# Designing a minibinder for a YfhL ferredoxin

The target is a bacterial YfhL family 4Fe-4S dicluster ferredoxin.

Target sequence: MALMITDECINCDVCEPECPNGAIAQGEEIYVINPKLCTECVGHYATPQCVEVCPVDCIPLNPDVVESKEQLQEKYLKLLAANPAAGSEPTLAK

Starting minibinder: GSSPEALARAEMLVRRMRRLMRRYGSLAAVFRELKKELRARGLSFLDVHMGYSLEDLDEFMAEHPEFFSPRMRKRLLREVERRLRRLQ

Every structure and every effect on binding here is a model's prediction, and none is measured.

## K35E+R78K

We begin with K35E+R78K, which ranks far lower than the starting sequence. The binder's K35, on helix 2, normally hydrogen-bonds to the backbone of target V51 and C54 and forms a salt bridge with D57. Its R78, on helix 5, pairs with target D7. The mutant has no reliable docked structure to inspect, but a glutamate facing D57 is the likelier problem, since R78K keeps its charge.

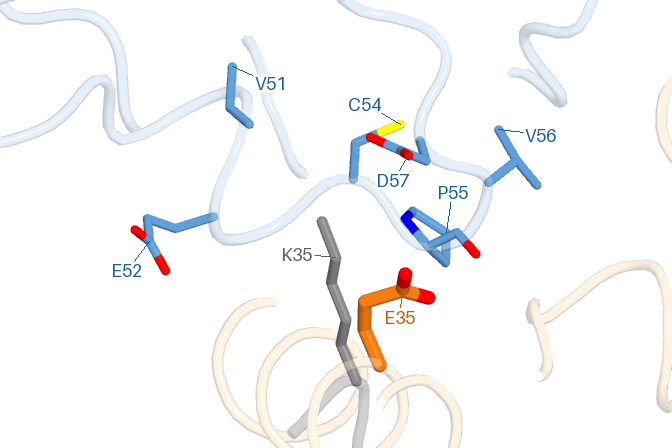
K35E near target V51, C54 and D57, with the old side chain gray, the new one orange and target residues blue. Here and below, any dashes link polar atoms that lie close in one sampled model; only those that persist from model to model count as bonds in the text.

## A28V+R75E

A28V+R75E ranks lower than the unchanged parent sequence. On helix 2, valine adds target V14 to the contact alanine makes with E18. On helix 5, the binder's R75 has more to lose: hydrogen bonds to the backbone of target D7 and C9, and a salt bridge with D7. Glutamate gives these up and puts a negative charge near target E29, which probably outweighs the extra packing.

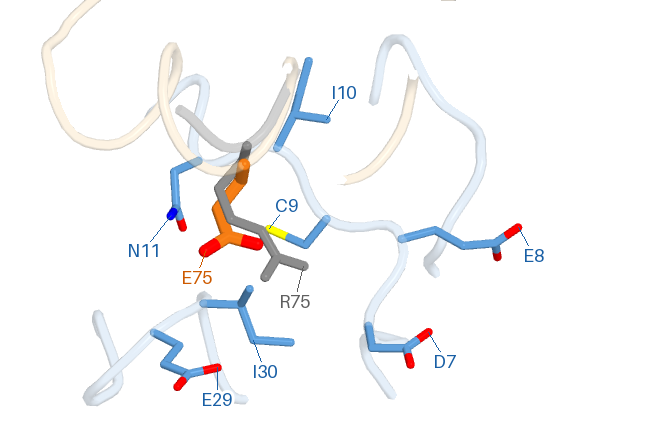
R75E beside target D7, C9, I10 and E29.

## A28S+R75V

With A28S+R75V, the design again ranks lower. Serine gains hydrogen bonds to target E18 and the backbone of V14. Valine at 75, however, touches only target I10, and the binder's R82 also loses its salt bridge with D7. There is no charge repulsion at 75 this time, so losing arginine's polar contacts may be costly in itself.

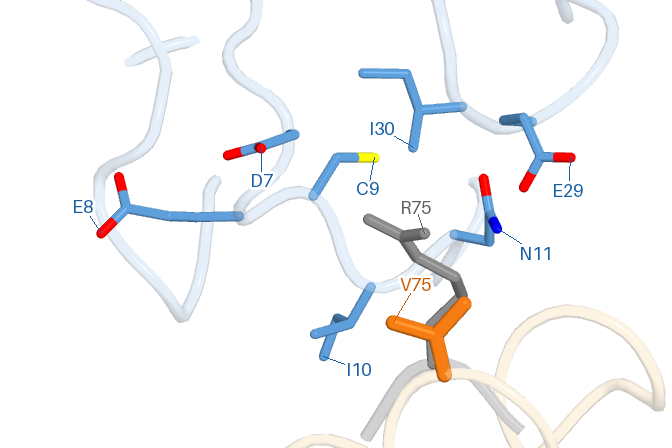
R75V with target D7, C9, I10 and N11.

## A28S+E79Q

A28S+E79Q ranks higher and becomes the parent sequence. Serine makes the same two hydrogen bonds, now with the binder's R75 intact. On helix 5, glutamine keeps the packing against target E8 and I10, adds a hydrogen bond to the D7 backbone, and removes a negative charge beside an acidic loop. Salt bridges also appear from binder R39 to target D57 and from binder R78 to target E29. Either mutation could be responsible for the gain.

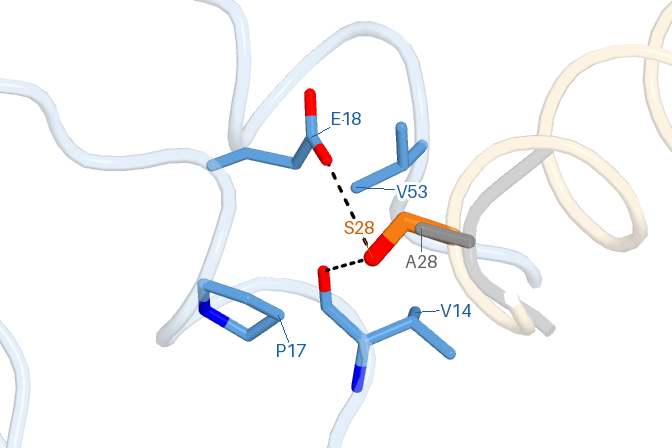
A28S among target V14, P17, E18 and V53.

## K35Y+M72L

Next comes K35Y+M72L, which ranks far lower, and the model cannot place it with confidence. Tyrosine lacks the compact, charged tip with which lysine reaches target V51, C54 and D57. Branched leucine may also fit poorly where the binder's flexible M72, on helix 5, lies across target I10, N11 and C12.

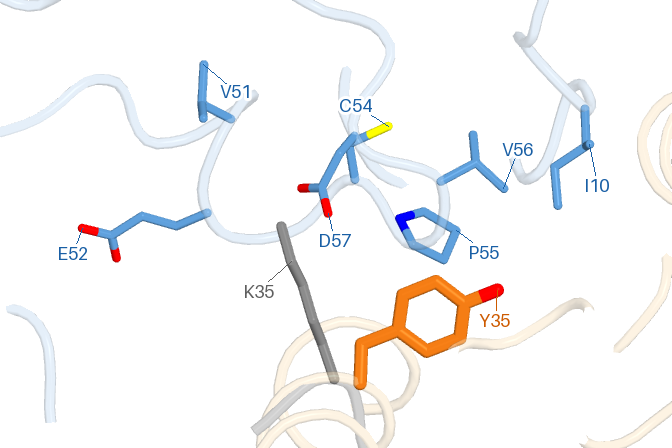
K35Y, overlaid on the earlier design's pose, near target V51, C54 and D57.

## K35L+L76R+Q79E

K35L+L76R+Q79E also ranks far lower, with no dependable binding arrangement. Leucine cannot supply lysine's hydrogen bonds or charge, arginine replaces a hydrophobic contact with target I10, and Q79E restores the acid near target E8. All three designs lacking the binder's K35 fare alike, which points to that lysine, although it never changes alone.

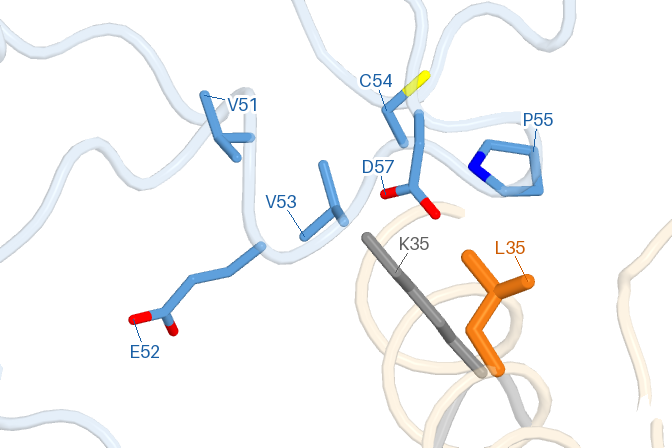
K35L, laid onto the earlier design's pose, beside target V51, C54 and D57.

## M21R+L27R

M21R+L27R ranks higher, and we carry both mutations forward. Position 21, on helix 1, has no lasting target contact with either side chain. On helix 2, R27 keeps leucine's packing against target V14 and adds a hydrogen bond to the C12 backbone. That bond is a plausible source of the gain, though extra positive charge may also suit this acidic target.

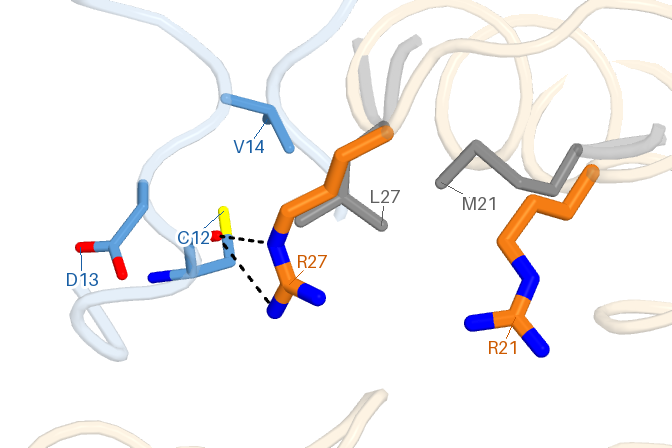
L27R and M21R, with target C12, D13 and V14.

## R27K+R32M

The R27K+R32M design ranks lower than the new parent sequence. Lysine preserves the contacts with target C12 and V14. On helix 2, methionine still packs against target V53 but loses R32's salt bridge with E18 and hydrogen bond to Q49. Those missing polar contacts are the more likely cause.

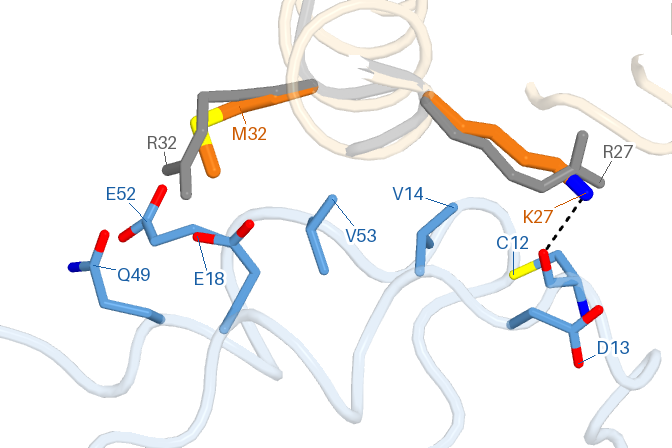
R32M and R27K, with target C12, V14, E18, Q49 and V53.

## R16I+H49F+A62S

R16I+H49F+A62S ranks higher and takes over as the parent sequence. These binder positions lie on helices 1, 3 and 4, and none holds a steady contact with the target before or after. The binder's S28 gains some packing against target V14, but the contacts do not really explain the result.

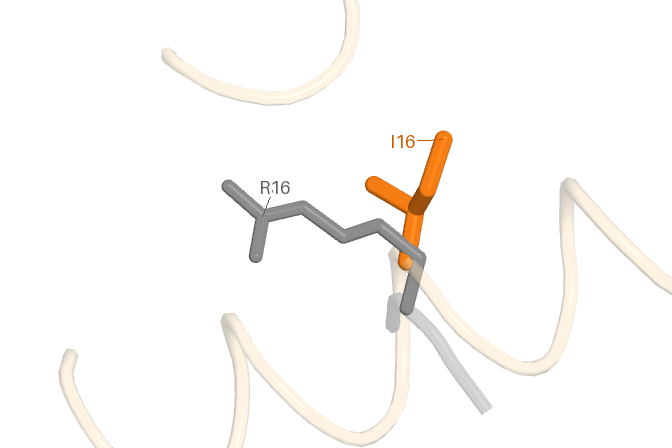
R16I, with no target residue close enough to show.

## E11R+M50L

E11R+M50L ranks about the same, so the parent sequence stays. Neither binder position, on helix 1 and in a loop respectively, engages the target. The binder's R82 loses a hydrogen bond to the target D7 backbone at no evident cost.

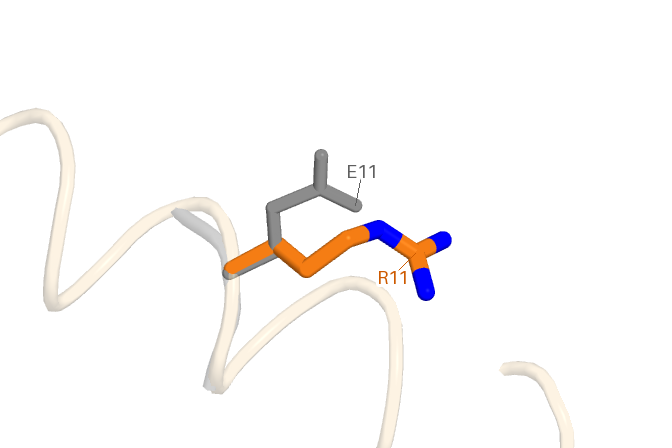
E11R, with no target residue within drawing range.

## S28I+R32Y

For S28I+R32Y, the design ranks far lower. Isoleucine packs against target V14, P17 and E18 but cannot make serine's hydrogen bonds. Tyrosine touches only target E52, whereas R32 in the parent sequence pairs with both E18 and E52, bonds to Q49 and rests on V53. Target E18 thus loses both polar partners, and hydrophobic bulk seems a poor substitute.

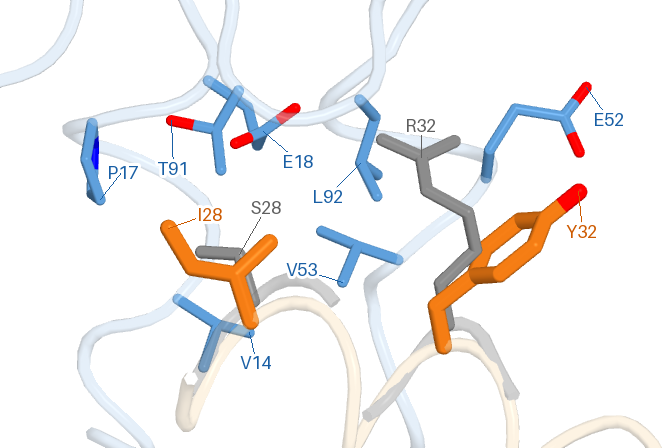
S28I and R32Y near target V14, P17, E18, E52 and V53.

## R71F+R75F

R71F+R75F ranks far lower too. On helix 5, F71 keeps a contact with target N11 but loses Q26. F75 packs against target I10, N11, E29 and I30, yet cannot bond to D7 or C9. As with glutamate and valine at this position, packing apparently does not replace arginine's polar contacts, and losing a second positive charge may add to the cost.

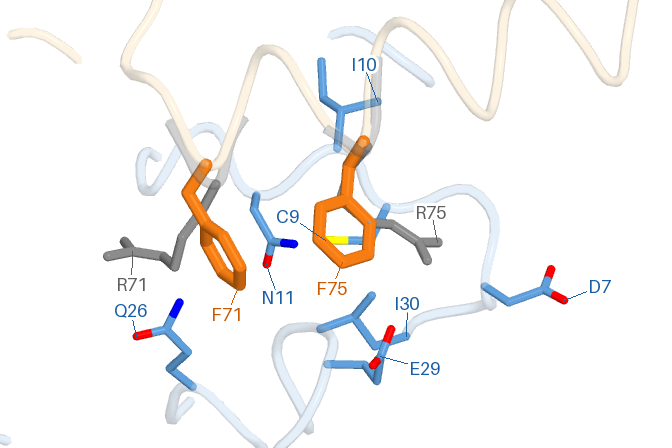
R75F and R71F beside target D7, C9, I10, N11, Q26 and E29.

## R71I+L76I+Q79F

The triple mutation R71I+L76I+Q79F ranks far lower. I71 loses target Q26, while I76 still touches I10. F79 retains only target E8, giving up I10 and the hydrogen bond to the D7 backbone. Nearby, the binder's M72 and R75 both lose contact with target N11. Helix 5 may sit less snugly, despite new polar contacts from its R75 and R78.

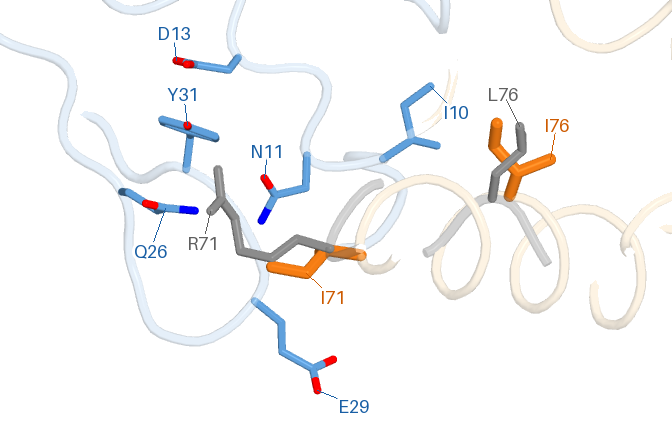
R71I and L76I, with target I10, N11, D13 and Q26.

## R27L+R82Y

R27L+R82Y ranks lower than the parent sequence. Returning to leucine keeps the packing on target V14 but removes the hydrogen bond to C12. On helix 5, tyrosine gives up R82's salt bridge and backbone hydrogen bond with target D7. From this design alone, either loss could matter.

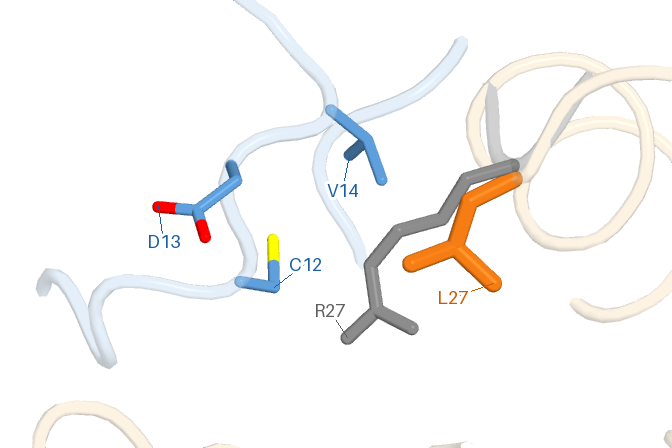
R27L next to target C12, D13 and V14.

## L54K+L84A

L54K+L84A leaves the ranking essentially unchanged and is not kept. These binder positions, on helices 4 and 5, make no persistent target contact. Once more, the hydrogen bond from binder R82 to the target D7 backbone disappears without an apparent penalty.

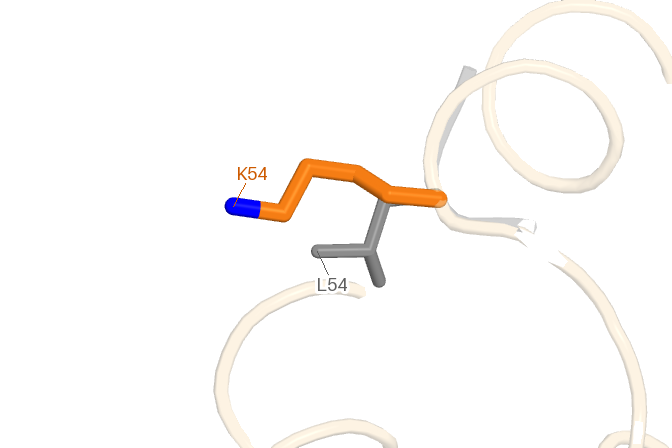
L54K, with no target residue near enough to draw.

## E11R+S69K

E11R+S69K also ranks level with the parent sequence, which we retain. The binder's position 11 stays clear of the target. In a binder loop, S69 only grazes target N11 and D13, and lysine merely brushes D13. Simply adding positive charge does not appear to be enough.

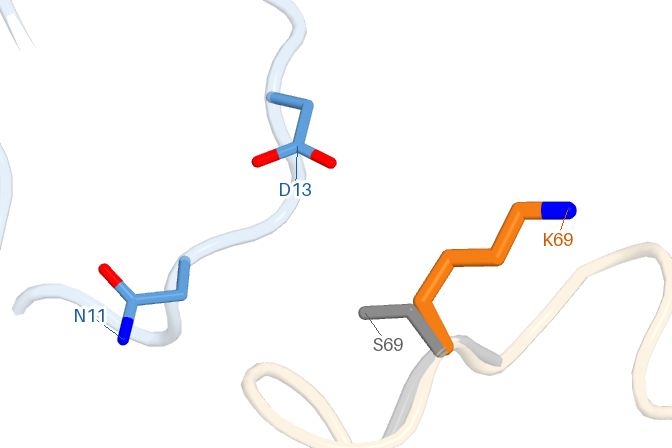
S69K near target N11 and D13.

## R39I+R82Y

With R39I+R82Y, the design ranks about the same and is not adopted. The binder's R39, on helix 2, no longer has a steady target contact in the parent sequence, and isoleucine makes none. Y82 again loses target D7. Since R82Y is tolerated here, R27L is the likelier cause of the drop for R27L+R82Y.

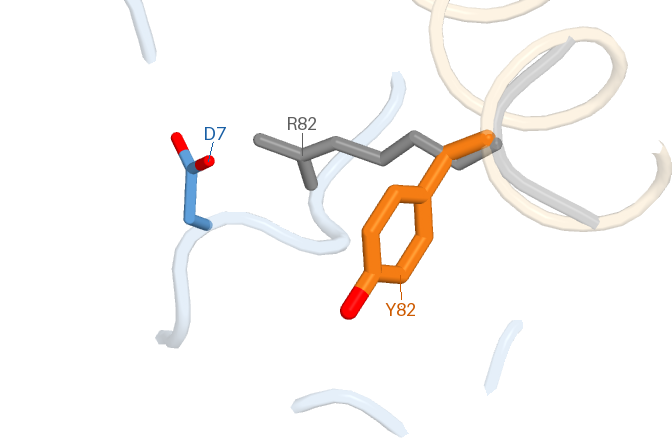
R82Y beside target D7.

## The resulting design

The best design carries R16I+M21R+L27R+A28S+H49F+A62S+E79Q. It ranks far higher than the starting sequence, and its interface is predicted with confidence.

Final sequence: GSSPEALARAEMLVRIMRRLRRRYGSRSAVFRELKKELRARGLSFLDVFMGYSLEDLDEFMSEHPEFFSPRMRKRLLRQVERRLRRLQ

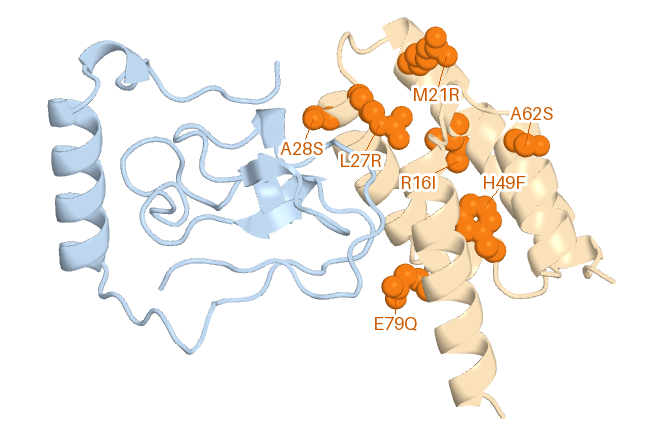
The final complex, with the target pale blue, the binder pale orange and side chains that differ from the start as orange spheres.

## What this target wants

The predictions favor a binder that meets this target's acidic side chains and exposed backbone with well-placed hydrogen-bond donors. On binder helix 2, that means lysine at 35 for target V51, C54 and D57, and arginine at 32 for target E18, Q49 and E52. It also means a small serine at 28 for target V14 and E18, and a long basic side chain at 27 for the target C12 backbone.

On binder helix 5, the predictions favor arginine at 75 for target D7 and C9, glutamine at 79 for the target D7 backbone, and probably arginine at 71 beside target N11 and Q26. The binder's R82 appears dispensable. Hydrophobic packing comes from binder F31, F45, M72 and L76, around target I10, C12, V14 and P55, though the two phenylalanines are never varied.

Because the mutations come in groups, each of these preferences is an inference. Taken together, the predictions argue against placing acids opposite the target's acidic loops, and against trading the binder's central polar contacts for hydrophobic or aromatic bulk.